# Editing a nanobody against ketosteroid isomerase

The target is a ketosteroid isomerase from Acidobacteriota, possibly one domain of a longer protein. The site combines helices and neighbouring loops, with both polar and hydrophobic side chains on offer.

Target sequence: MTEQISADKISRAVRAYFLAIRAMDADAFANTFAEDGTTCDPMGTPSIAGRDGIREFLSSICKNFKSVGLTEESIFVAGNGAAVKWTGKGTSANGKEVRFEGIDVFEVNQDGKIQNVWAYWNPAEMIAQL

Starting nanobody: EVQLVESGGGLVKPGGSLRLSCAASGRTFSRYTLAWFRQAPGKEREFVSAIDWDGSTEYADSVKGRFTISRDNAKNSLYLQMNSLRAEDTAVYYCAASAWVLSLRDSDLWAYWGQGTLVTVSS

This is the structural model for those sequences.
Amino acid sequence: MTEQISADKISRAVRAYFLAIRAMDADAFANTFAEDGTTCDPMGTPSIAGRDGIREFLSSICKNFKSVGLTEESIFVAGNGAAVKWTGKGTSANGKEVRFEGIDVFEVNQDGKIQNVWAYWNPAEMIAQL
Amino acid sequence: EVQLVESGGGLVKPGGSLRLSCAASGRTFSRYTLAWFRQAPGKEREFVSAIDWDGSTEYADSVKGRFTISRDNAKNSLYLQMNSLRAEDTAVYYCAASAWVLSLRDSDLWAYWGQGTLVTVSS
Repeated sequence: MTEQISADKISRAVRAYFLAIRAMDADAFANTFAEDGTTCDPMGTPSIAGRDGIREFLSSICKNFKSVGLTEESIFVAGNGAAVKWTGKGTSANGKEVRFEGIDVFEVNQDGKIQNVWAYWNPAEMIAQL
Repeated sequence: EVQLVESGGGLVKPGGSLRLSCAASGRTFSRYTLAWFRQAPGKEREFVSAIDWDGSTEYADSVKGRFTISRDNAKNSLYLQMNSLRAEDTAVYYCAASAWVLSLRDSDLWAYWGQGTLVTVSS
């Protein structure tokens, strides 16, 4: 008897997530998550839970860049979530341009807030350009 | 905002030891990569050591075998055990933290910094 969230609601949650990162807006980013939402980014690192920790996480990343953003290239909605291929670009604080890419898996709750993120990407490939 | 506060600096004779501590605030300490940098008068800030969230460590060649970095996630604390100290180790020591580590050795690419603690190695 699990109620299924609409694909439009899932897509809007995902797009809000990426828009907040492009805006480098840690408050907006944290607000795309449920209050008890989690992110594991990248996979293999300790999961971060709760809006305060998620806000702090993006704030840390933003301090390392003059600009950074991810573009959701393809969104595949199923069930209560989505798999998203994205591409990233940024200018590091030392002025170097980077390009990177990955796949994020999202779970979205009935309120249209992100409950979980699992980010599949390899930061080493981005770091090698710096 | 993450706050970092170093302690444990002081005056020590060559060959002696000191242990530096860095107390961190914030909600995601266990996710951070942590580092020590140092800056001698008139010099640029230089990398000393780093420890990742999984316990992996890196050391500058000048301190390998003499310095040991460690972390205690339960206490939100970072440590640097400094043995066999030399005059060349005289500097202000800073702790740093970032969730993404873009370059271990480039001080411009670390998100949060402490105010520093002075270590003087002198006869």

All structures here, and all verdicts on whether binding rises, falls or holds, are computed rather than measured. Numbering runs sequentially along each chain, and residues belong to the nanobody unless marked as the target's.

Of the three binding loops, CDR1 starts against target Thr45, Ile48 and Glu56, and CDR2 against target Gly44 to Pro46. CDR3 follows the helix around target Ser60 and reaches target Trp121 and Met126. Each design edits the incumbent, the best design so far.

## The CDR1 and CDR3 surfaces

Does Tyr32→His/Leu102→Thr strengthen binding to the target?

Prediction: No, binding stays about the same. Tyr32's hydrogen bond to target Glu56 gives way to one from histidine to target Ser60. Threonine loses leucine's contacts with target Asn64, Phe65 and Leu130. Gains elsewhere, including Arg31 against target Phe57, may compensate. The starting design remains the incumbent.

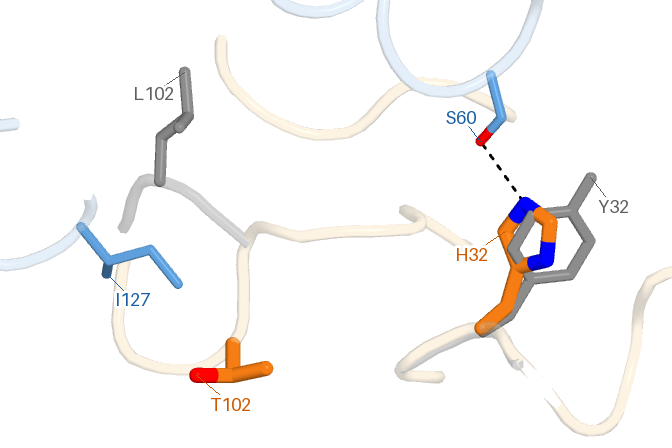
Tyr32→His/Leu102→Thr near target Ser60 and Ile127, with the old binder laid onto the new pose, old side chains gray, new ones orange and target residues blue. Throughout, dashed lines are the polar contacts of just the one model drawn; the description keeps to bonds found in a majority of the models.

How would you characterise the impact of Trp100→Val on the bound state?

Prediction: The bound state is essentially unaltered in stability. Valine keeps the contact with target Ile61 and the backbone hydrogen bond to target Asn64, but cannot reach target Phe65, Trp121 or Met126. The contacts do not explain why this costs so little. Trp100 stays.

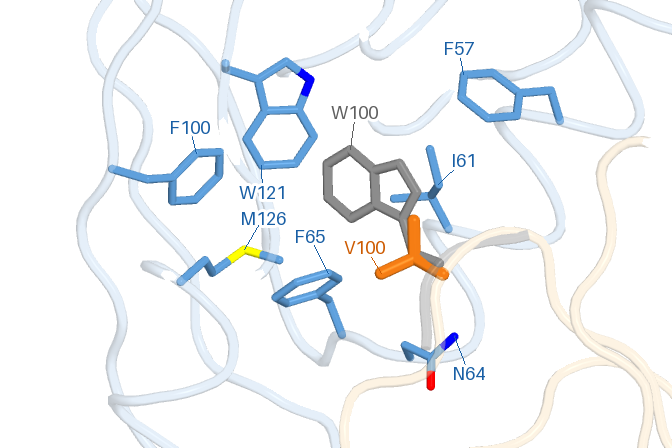
Trp100→Val among target Ile61, Asn64, Phe65, Trp121 and Met126.

Is the Arg31→Ser/Val101→Thr variant worse at binding than the incumbent?

Prediction: Yes, it is far worse. Arg31 hydrogen-bonds to target Thr45 and the backbone of target Asp41, and lies against target Ile48. Serine only grazes this loop, while position 101 brushes target Ile127 before and after. Losing arginine's reach is the likelier cause, and neither edit is kept.

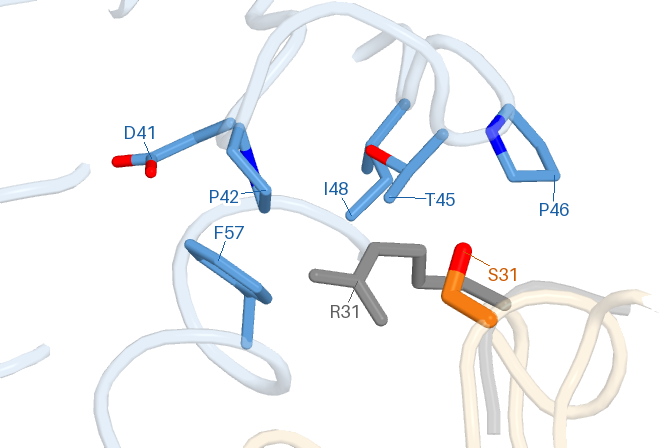
Arg31→Ser beside target Asp41, Thr45, Pro46 and Ile48.

Does Arg31→Tyr/Leu109→Tyr disrupt association with the target?

Prediction: Yes, association is disrupted. Tyr31 still bonds to the backbone of target Asp41 but loses the hydrogen bond to target Thr45. Tyr109 adds hydrogen bonds to target Ser92 and Asn94, yet Trp100 parts from target Phe65 and Met126. The new rings may shift how the loops sit. The incumbent stands.

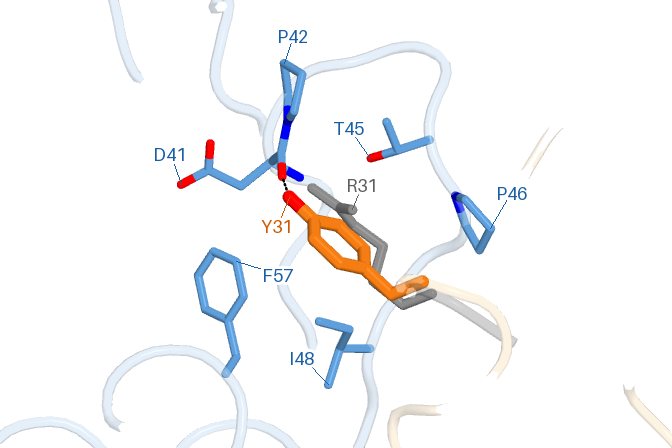
Arg31→Tyr beside target Asp41, Thr45, Ile48 and Phe57.

Does Arg27→Lys/Val101→Thr strengthen binding?

Prediction: Yes, it strengthens binding. Lysine preserves arginine's contact with target Asp52 and backbone hydrogen bond to target Glu56, and also meets target Gly53. Thr101 still only skims target Ile127. Thr28, Arg31 and Ser98 gain contacts, but the same gains accompany the neutral Tyr32→His/Leu102→Thr design, so they are an incomplete explanation. Both edits enter the incumbent, with their separate effects unknown.

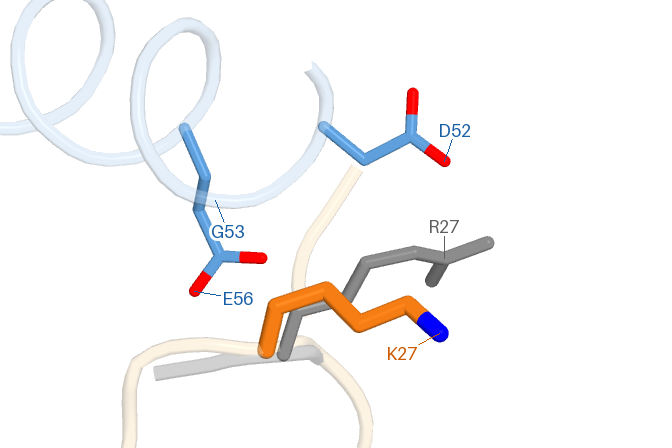
Arg27→Lys beside target Asp52, Gly53 and Glu56.

## CDR2 and the length of CDR3

What is the impact of Trp53→Pro/Ala99→Lys on the bound state?

Prediction: The bound state is greatly destabilised. In the incumbent, Trp53 covers target Gly44 to Pro46, and Ala99 sits against target Phe57 with a backbone hydrogen bond to target Ser60. The variant cannot be placed reliably, so its contacts are unknown. Proline might distort CDR2, or lysine might crowd the helix. Both are discarded.

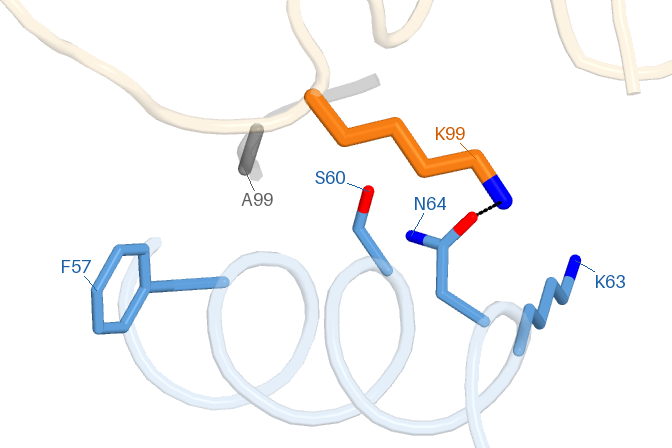
Ala99→Lys with target Phe57, Ser60, Lys63 and Asn64.

Is the Ser103→Leu/Trp110→Phe variant worse at binding than the incumbent?

Prediction: No, it is better. Position 103 makes no lasting target contact in either form, and position 110 only brushes target Asn64. The effect may be indirect, through the shape of CDR3. Trp100 gains a hydrogen bond to target Asn64, while Arg31 shifts its packing from target Thr45 to target Pro46 and bonds to that proline's backbone. Both edits are carried forward.

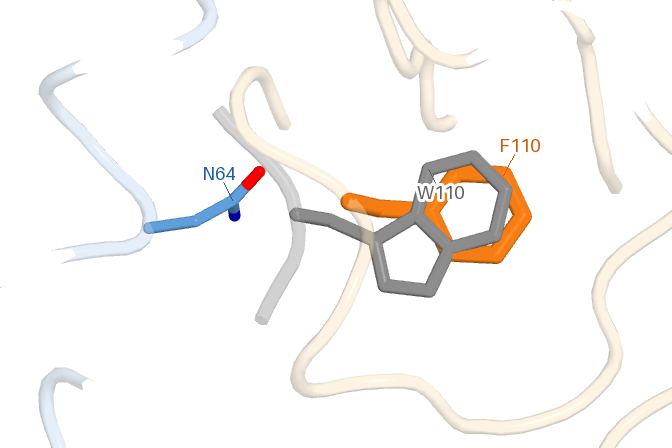
Trp110→Phe near target Asn64.

## Around the target's Asp41 to Glu56 stretch

Does Lys27→His/Arg31→Ser disrupt association?

Prediction: Yes, association is disrupted. Histidine retains the contact with target Asp52 and the backbone bond to target Glu56, though it leaves target Gly53. Serine forfeits arginine's hydrogen bonds to target Asp41, Thr45 and Pro46, plus its contact with target Phe57. That looks like the greater loss, and the pair is dropped.

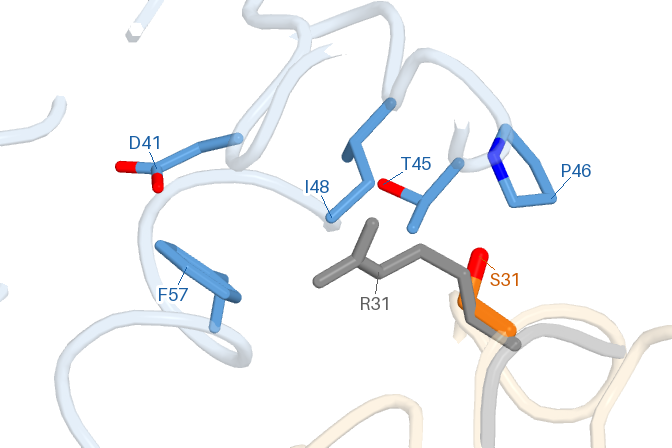
Arg31→Ser with target Asp41, Thr45, Pro46, Ile48 and Phe57.

Does Lys27→Arg/Leu104→Tyr strengthen binding?

Prediction: No, binding gets weaker. Arginine keeps lysine's contacts and adds a salt bridge to target Asp52, while tyrosine rests on target Ile127, which leucine hardly reaches. These apparent gains do not explain the result, a reminder that extra contacts need not pay. The incumbent is unchanged.

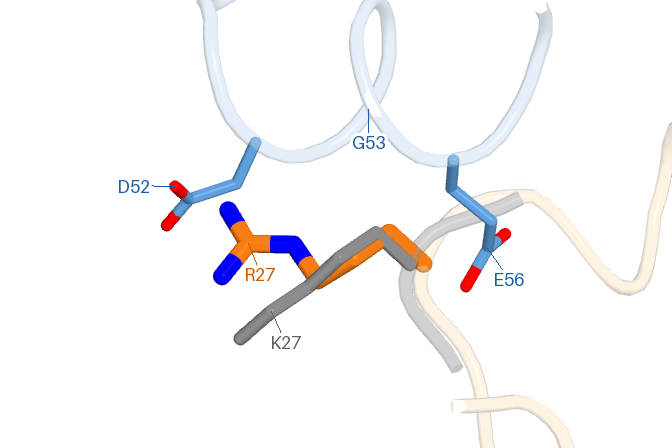
Lys27→Arg beside target Asp52, Gly53 and Glu56.

How does Trp53→Ser affect the bound state?

Prediction: The bound state is destabilised. Tryptophan lies across target Thr45 and Pro46, whereas serine scarcely reaches the proline. Aromatic faces pair well with proline rings, and this lone edit suggests that the broad surface matters here. Trp53 is retained.

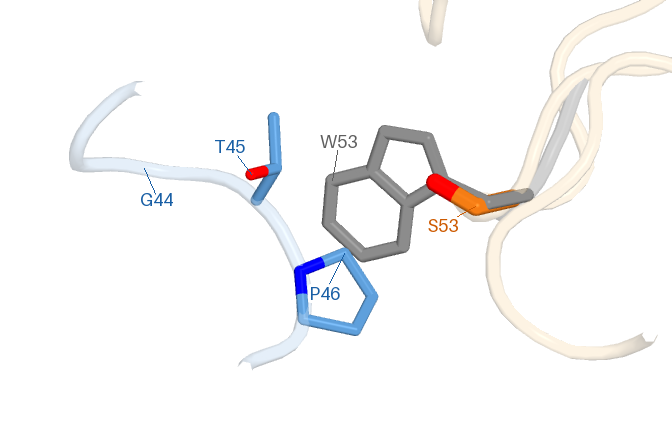
Trp53→Ser beside target Gly44, Thr45 and Pro46.

## Along the target's Ser60 helix

Is the Ala111→Ser variant worse at binding than the incumbent?

Prediction: No, it is better. Serine keeps alanine's contact with target Lys63, settles against target Ser60 and hydrogen-bonds to its backbone. Asp108 also gains a backbone hydrogen bond to target Asn64. A hydroxyl plausibly suits this spot because it adds a polar partner with little bulk. Ser111 joins the incumbent.

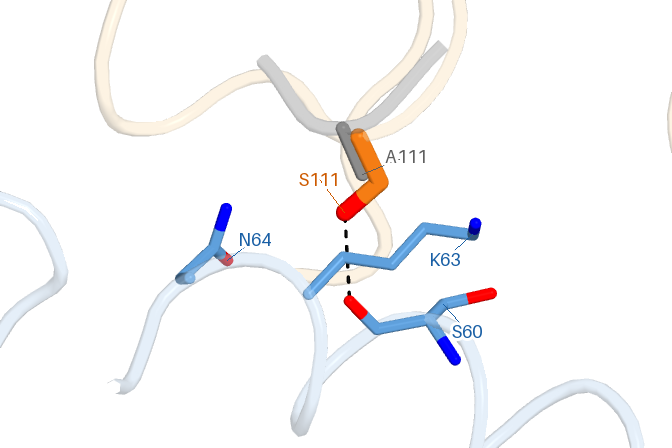
Ala111→Ser beside target Ser60, Lys63 and Asn64.

Does Gly26→Tyr disrupt association?

Prediction: Yes, association is disrupted. Tyrosine presses against target Glu56, which glycine only grazes. However, Lys27 loses its backbone bond to that glutamate and its contact with target Gly53, and Glu1 loses its salt bridge to target Lys63. Glycine's size or flexibility may let its neighbours settle into place, and it stays.

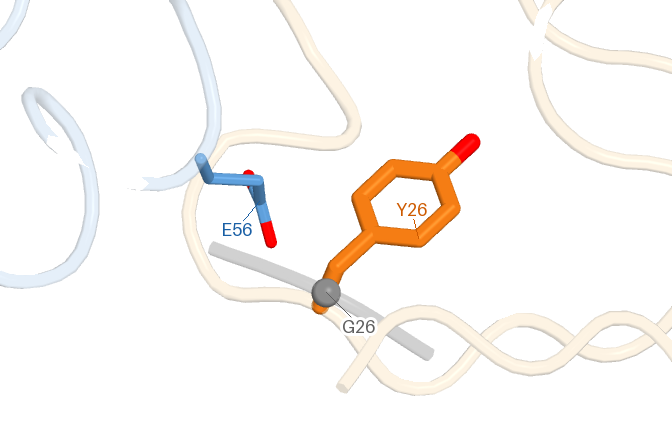
Gly26→Tyr beside target Glu56.

## The target's Pro46 loop and the CDR3 flank

Does Trp53→Val/Leu102→Glu strengthen binding?

Prediction: No, binding gets much weaker. Valine holds target Pro46 but loses target Thr45, and Arg31 no longer bonds to the proline's backbone. Glutamate keeps leucine's contact with target Ala124 and adds target Ile127, putting a charge against nonpolar side chains. Either edit could contribute, and neither is kept.

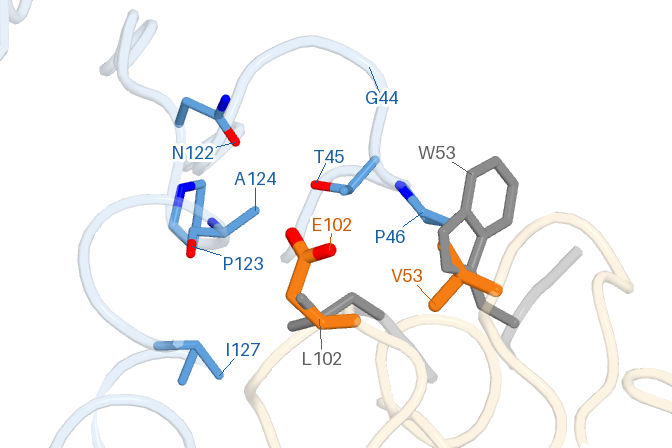
Trp53→Val/Leu102→Glu with target Thr45, Pro46, Ala124 and Ile127.

How would you characterise the impact of Arg31→Met/Asp108→Ile on the bound state?

Prediction: The bound state is destabilised. Methionine still meets target Pro46 and Ile48, but loses target Phe57 and the hydrogen bonds to the target loop's backbone. Isoleucine trades aspartate's hydrogen bond to target Asn94 for packing against target Ala93 and Asn94. Nonpolar contact seems a poor substitute at one or both positions, so the incumbent stands.

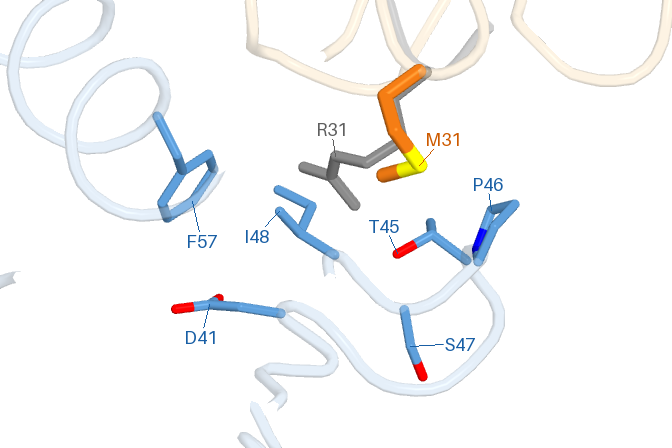
Arg31→Met beside target Asp41, Pro46, Ile48 and Phe57.

Is the Arg31→Phe/Leu104→Val variant worse at binding than the incumbent?

Prediction: Yes, it is far worse. Phenylalanine contacts target Ile48 and Phe57 but cannot donate arginine's hydrogen bonds. Valine sits closer to target Ile127, while Ala99 loses target Ile61 and Tyr112 loses its hydrogen bond to target Ser60. The missing polar contacts probably contribute, though the edits are not separated. Both are set aside.

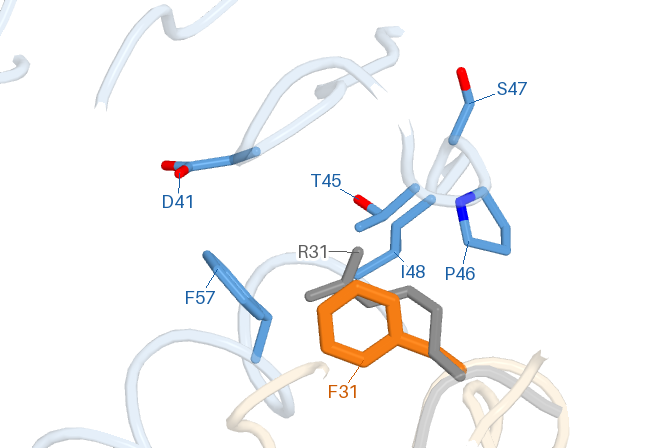
Arg31→Phe beside target Asp41, Pro46, Ile48 and Phe57.

## What this target wants

The best design carries Arg27→Lys/Val101→Thr/Ser103→Leu/Trp110→Phe/Ala111→Ser. Its interface is modelled with confidence, and it is predicted to bind far better than the start.

Final nanobody: EVQLVESGGGLVKPGGSLRLSCAASGKTFSRYTLAWFRQAPGKEREFVSAIDWDGSTEYADSVKGRFTISRDNAKNSLYLQMNSLRAEDTAVYYCAASAWTLLLRDSDLFSYWGQGTLVTVSS

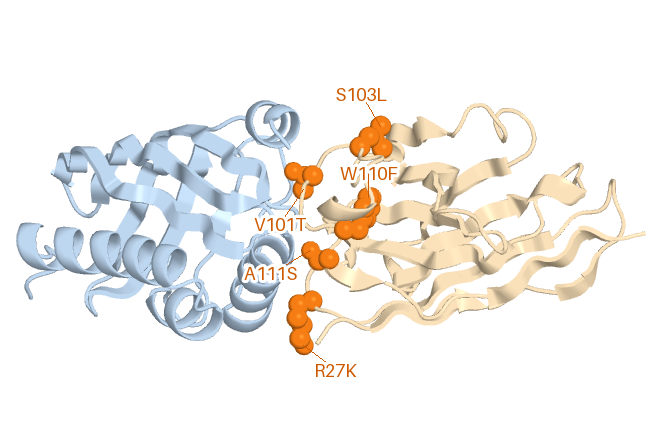
The final complex, with the target pale blue, the binder pale orange and side chains that differ from the start as orange spheres.

At the target's Asp41 to Ile48 loop, the predictions favor a long hydrogen-bond donor, arginine, at binder position 31 and a broad aromatic, tryptophan, at 53. Every design replacing either fares worse, although Arg31 is never edited alone.

Along the helix, they favor glycine at 26 and a small hydroxyl-bearing side chain at 111, with Thr28, Tyr32 and Tyr112 supplying hydrogen bonds to target Glu56 and Ser60. Lys27 with Thr101, and Leu103 with Phe110, are supported only as pairs. Trp100 covers the hydrophobic patch around target Ile61, though valine does about as well in the starting design.

The predictions argue against shrinking 53, stripping hydrogen-bond donors from 31 or adding bulk at 26. More tentatively, since each comes with a Trp53 edit, they also discourage lysine at 99 and glutamate at 102.